A glutamate on a β-strand lay at the centre of the site addressed here, on a bacterial protein containing a HicB-like antitoxin domain. The binder was a 118-residue nanobody. No experiments were performed, and all structures and binding effects are computational predictions.

Target sequence: MRYKIVFEWDEGDGGFTVTVPALPGCITEGDTIEEALVNAKEAIRGYLKALEIQGKPIPQSDAIPFEKQELVINI

Starting nanobody sequence: QVQLVESGGGLVQAGGSLRLSCAASGSTSSIILTGWYRQAPGKERELVAAISGNGRSTYYADSVKGRFTISRDNAKNTVYLQMNSLKPEDTAVYYCAALLRGADYLYWGQGTQVTVSS

Residues are numbered sequentially along each chain, not by an antibody scheme. In the starting model, the nanobody's CDR2 gathered around that glutamate, target E29, while CDR3 lay against a helix bearing target N39, E42, A43, G46 and A50. Each mutant was built from, and compared with, the best design up to that point, called the baseline.

## Mutant 1: Y59T

For the Y59T mutant, the predicted strength of binding shrank. In the baseline, this CDR2 tyrosine rested on the target loop residues P24 and G25, whereas the threonine mutant could not be placed on the target with confidence. Proline and glycine offer a surface suited to a flat ring, which threonine was probably too short to cover. Y59 was retained.

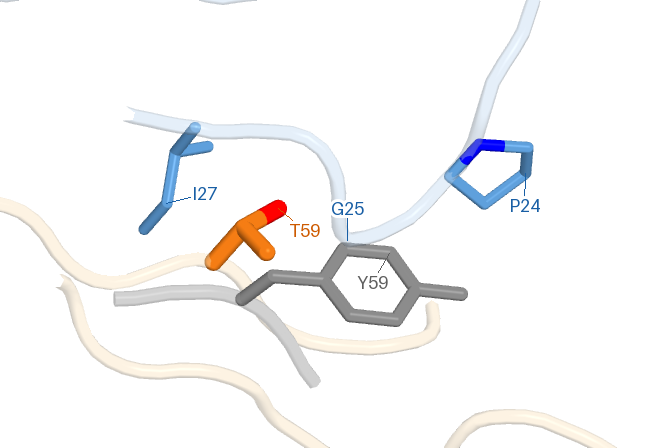
Y59T, with the old side chain in gray, the new one in orange, and target P24, G25 and I27 in blue. In every panel, a dashed line is a polar contact in that particular model; the text follows the consensus of the predictions, so the two can differ.

## Mutant 2: Y59R

Y59R was evaluated for its effect on binding, and the computed call was unfavorable. Again no reliable pose emerged. Arginine has the length that threonine lacks, so reach alone seemed insufficient, and the aromatic ring was the likelier match for target P24 and G25. The baseline stood.

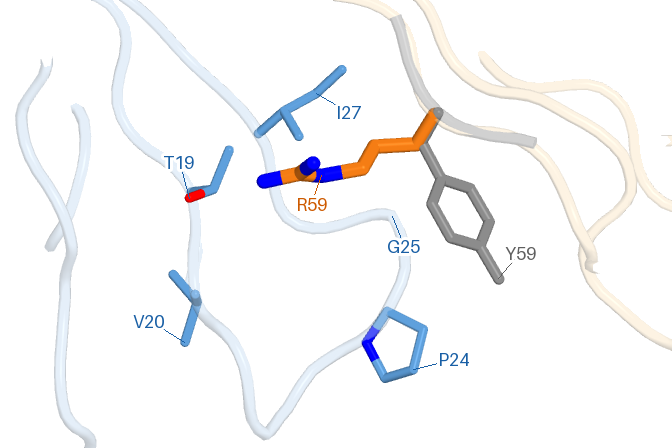
Y59R, laid onto the earlier design's pose, near target T19, P24, G25 and I27.

## Mutant 3: N54Q/Y105N

Benchmarked against the baseline, N54Q/Y105N ranked higher for predicted binding. In CDR2, Q54 kept the packing and backbone hydrogen bond to target E29, but lost the additional hydrogen bond made by asparagine. In CDR3, Y105 had only grazed target K49, whereas the smaller N105 settled against target I53. A better fit along the helix may have outweighed the lost bond, although neither swap was tested alone. Both were carried forward.

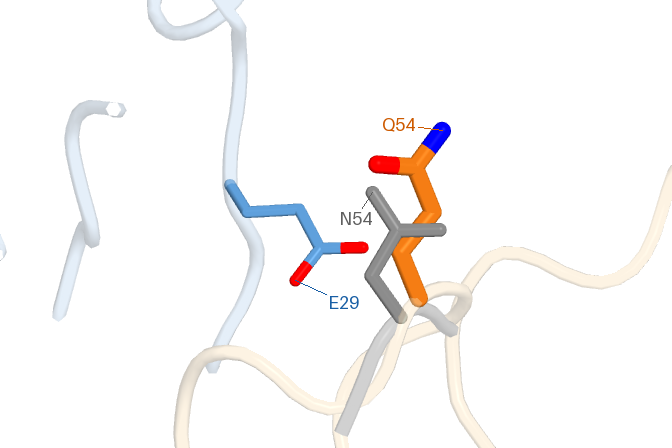
N54Q beside target E29.

## Mutant 4: Q54R/G102Y

Under Q54R/G102Y, modelled affinity held about steady. R54 preserved the contacts with target E29 and added salt bridges to target D31 and E35. Y102 in CDR3 kept the glycine's backbone hydrogen bond to target E42 and also packed against that residue. The contacts did not explain why these additions brought no net gain, and neither swap was adopted.

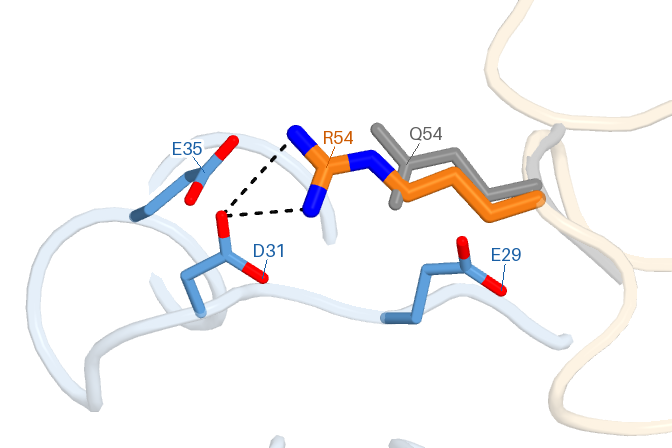
Q54R with target E29, D31 and E35.

## Mutant 5: S52L/L106F

Our calculations indicated that S52L/L106F strongly disfavored complex formation. S52 in CDR2 had nestled against target T28 and E29, hydrogen bonding to the latter, and L106 in CDR3 had rested on target A50. The mutant had no dependable pose. Both swaps added bulk at existing contacts, and leucine also removed the serine hydroxyl, so either could have been responsible. Both were discarded.

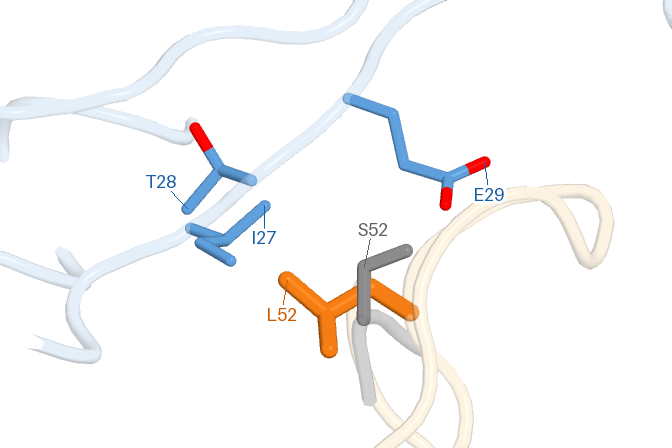
S52L next to target I27, T28 and E29.

## Mutant 6: S57I

With S57I in place, the nanobody was predicted to bind better. This CDR2 position touched target T17 and I27 before and after the swap, but a branched, nonpolar side chain presumably covered that strand surface more fully. New packing appeared between nanobody A50 and target I27, nanobody R56 and target T17, and nanobody E44 and target K56. Nanobody I32 lost touch with target A43, and R56 gave up its hydrogen bond to the backbone of target G30. This mutant became the baseline.

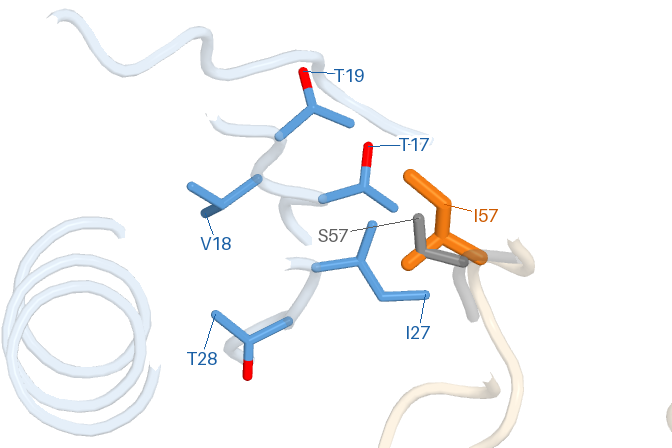
S57I over the target strands carrying T17, T19, I27 and T28.

## Mutant 7: R56N

For the R56N mutant, the computed strength of binding shrank sharply. The CDR2 arginine had packed against target T17 and E29, made a backbone hydrogen bond to E29, and formed a salt bridge with target D31. With asparagine, no convincing complex was obtained. This acidic patch probably called for a long, positively charged side chain, and R56 was kept.

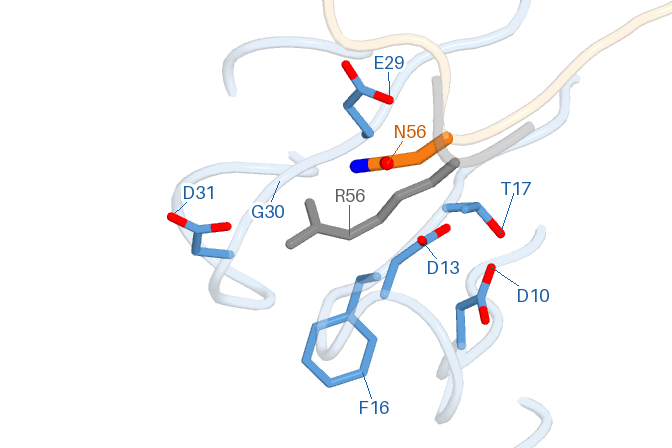
R56N among target D10, D13, T17, E29 and D31.

## Mutant 8: I57S/A103E

I57S/A103E was evaluated for its effect on binding, and the prediction was unfavorable. The restored serine still touched target T17 and I27, but most of the surrounding changes seen in mutant 6 were reversed, including the packing of nanobody A50 on target I27 and of nanobody R56 on target T17. Neither alanine nor glutamate at CDR3 position 103 engaged the target consistently. Losing isoleucine was the likelier cause, though a cost from glutamate could not be excluded. The baseline was unchanged.

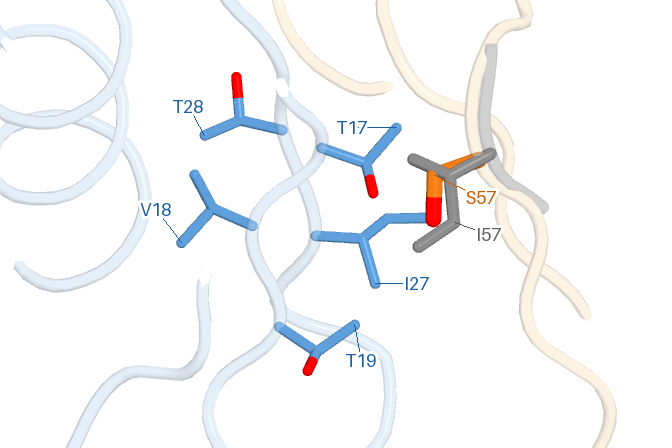
I57S facing target T17, T19, I27 and T28.

## Mutant 9: A103S

Benchmarked against the baseline, A103S ranked about equally for predicted binding. Neither residue made a lasting contact with the target, so the added hydroxyl apparently had no partner there. Alanine remained in place.

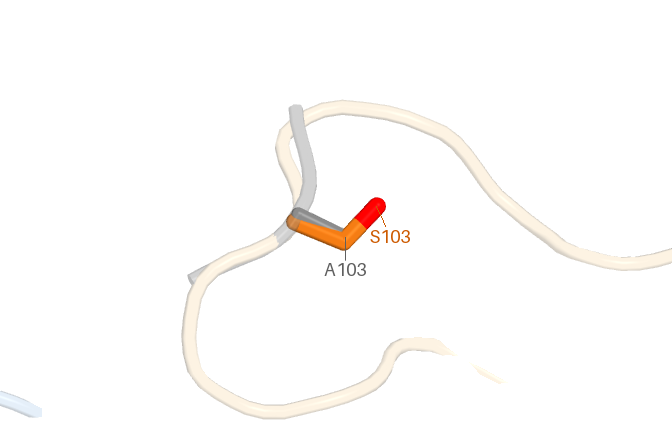
A103S, with no target residue close enough to be drawn.

## Mutant 10: S52N

Under S52N, predicted affinity dropped steeply. Serine's close fit against target T28 and E29 gave way to a model with no trustworthy pose. Asparagine can also form hydrogen bonds, so polarity alone was evidently not enough. Together with mutant 5, this suggested little room for a larger side chain, and S52 was retained.

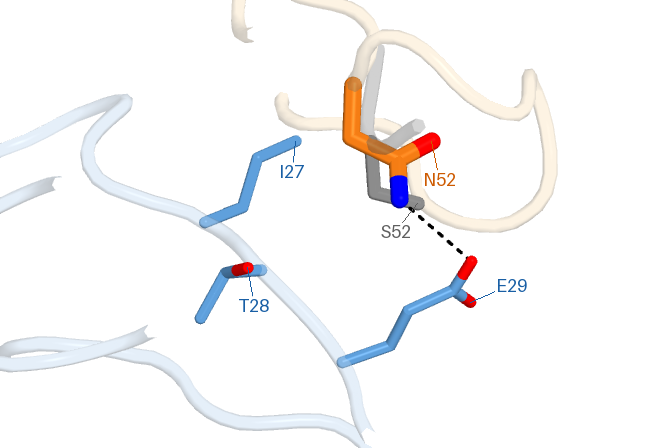
S52N alongside target I27, T28 and E29.

## Mutant 11: L33N

Our calculations indicated that L33N favored complex formation. The CDR1 leucine had packed against target I27, whereas asparagine hydrogen bonded to the backbone of that residue. An exposed strand edge offers unpaired backbone groups, which an amide can satisfy and leucine cannot, and this may explain the gain. Nanobody G55 also acquired a backbone hydrogen bond to target E29, and framework residue Y37 came to rest on target Q54. N33 joined the baseline.

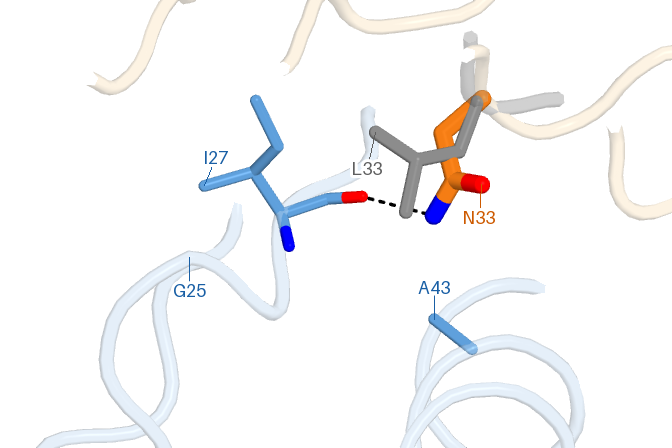
L33N with target G25, I27 and A43.

## Mutant 12: I51Q/G55D

With I51Q/G55D in place, the nanobody was expected to bind far worse. CDR2 position 51 only brushed target I27 with either residue. D55 lost the glycine's backbone hydrogen bond to target E29 and scarcely reached it, while nanobody R101 lost a salt bridge to target E35. Aspartate may have strained the loop and been repelled by the acidic surface, but glutamine could also have disturbed the nanobody's own packing. Neither swap was kept.

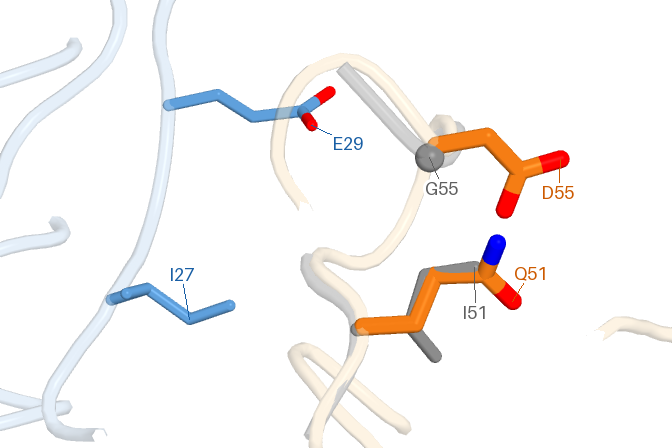
G55D and I51Q near target I27 and E29.

## Mutant 13: R56T

For the R56T mutant, the modelled strength of binding shrank. In this baseline, arginine formed salt bridges with target E29 and D31 and a hydrogen bond to the backbone of target G14. Threonine lost these, but packed on target D10, D13 and T17 and hydrogen bonded to D13 and E29. Among other shifts, the backbone bond to target E29 passed from nanobody G55 to G53, and nanobody R101 parted from target E35. As with asparagine, a short neutral residue seemed a poor substitute for the positive charge, and R56 stayed.

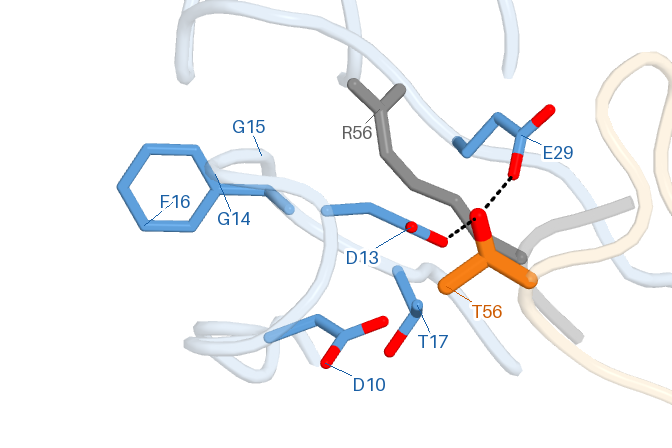
R56T amid target D10, D13, G14, T17 and E29.

## Mutant 14: Q54K/L99I

Q54K/L99I was evaluated for its effect on binding, and the computed call was favorable. K54 maintained the contacts with target E29 and added a salt bridge to target D31. In CDR3, I99 lay on target G46 and Y47, where leucine had covered A43 and G46. Nanobody N105 gained packing on target R45 and hydrogen bonds to target K49 and the E42 backbone, while nanobody R101 lost its salt bridge to target E35.

Charge pairing and a reseated CDR3 could each have contributed, although the arginine in mutant 4 had also reached target D31 without net benefit. Both swaps entered the baseline.

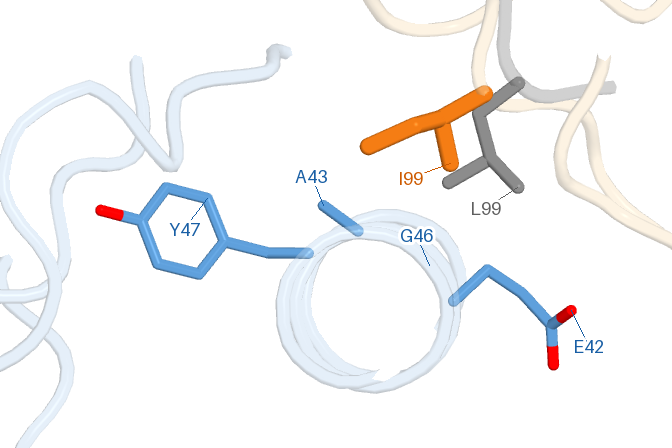
L99I against target E42, A43, G46 and Y47.

## Mutant 15: G53N

Benchmarked against the baseline, G53N ranked about level for predicted binding. In CDR2, asparagine packed against target E29, which glycine had hardly reached, but nanobody I99 lost contact with target Y47. These changes may have offset each other, and glycine was retained.

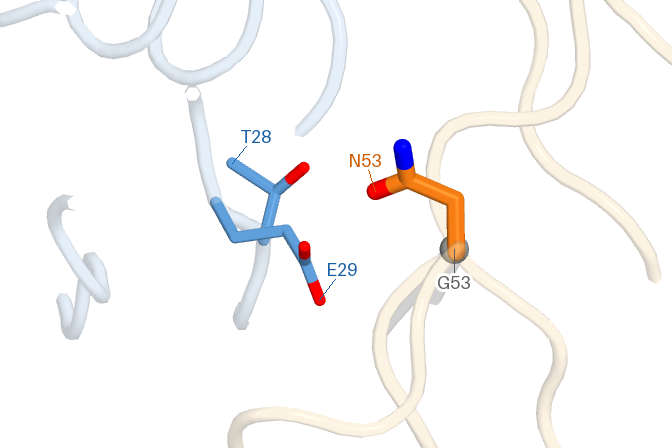
G53N beside target T28 and E29.

## Mutant 16: I51L/G55F

Under I51L/G55F, computed affinity went down. L51 remained at the margin of target I27, while F55 lost the backbone hydrogen bond to target E29 and made only glancing contact. Acidic and aromatic replacements had thus both broken this bond, suggesting that the loop relied on glycine's conformational freedom. Position 51 changed in both mutants, however, so its role remained unresolved. The baseline was kept.

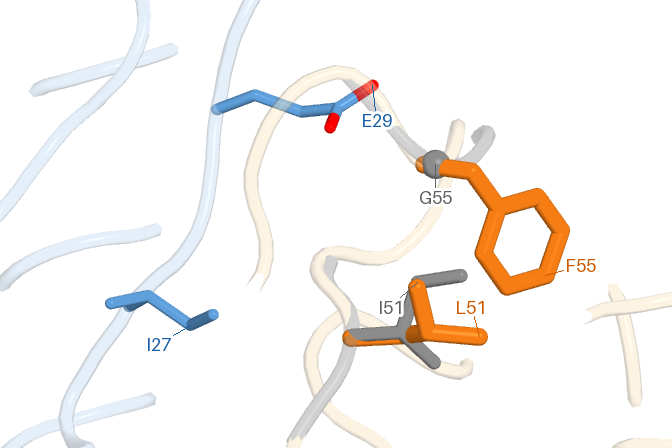
G55F and I51L near target I27 and E29.

## Final design and target preferences

The best design was mutant 14, which differed from the start by L33N/N54K/S57I/L99I/Y105N. It ranked far above the starting nanobody for predicted binding, and its interface was modelled with confidence.

Final nanobody sequence: QVQLVESGGGLVQAGGSLRLSCAASGSTSSIINTGWYRQAPGKERELVAAISGKGRITYYADSVKGRFTISRDNAKNTVYLQMNSLKPEDTAVYYCAAILRGADNLYWGQGTQVTVSS

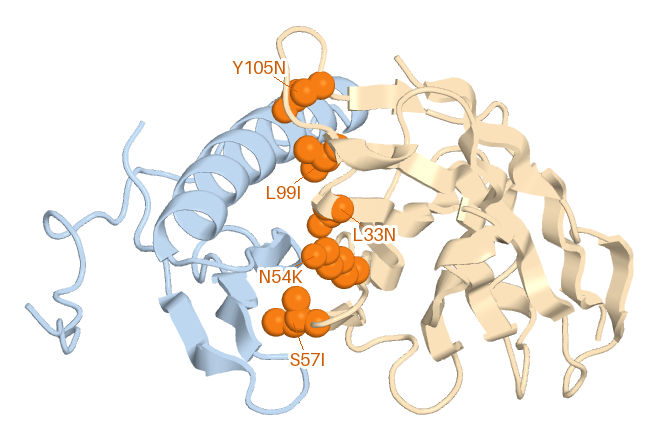
The whole final complex, with the target in pale blue, the nanobody in pale orange, and side chains that differ from the start as orange spheres.

Around target E29 and D31, the predictions favored a small hydroxyl side chain at nanobody position 52, arginine at 56 and, less certainly, glycine at 55. On the adjoining surface they favored isoleucine at 57 over target T17 and I27, asparagine at 33 to bond with the I27 backbone, and tyrosine at 59 over target P24 and G25.

Along the target helix, the preferred design used nonpolar I99 and L106 for packing, with R101, N105 and the CDR3 backbone supplying hydrogen bonds. Nanobody K54, I99 and N105 were supported only by paired swaps, while positions 53 and 103 tolerated N and S, respectively.

The predictions argued against enlarging nanobody S52, replacing R56 with a short neutral residue, removing the Y59 ring, or substituting I51 and G55 together.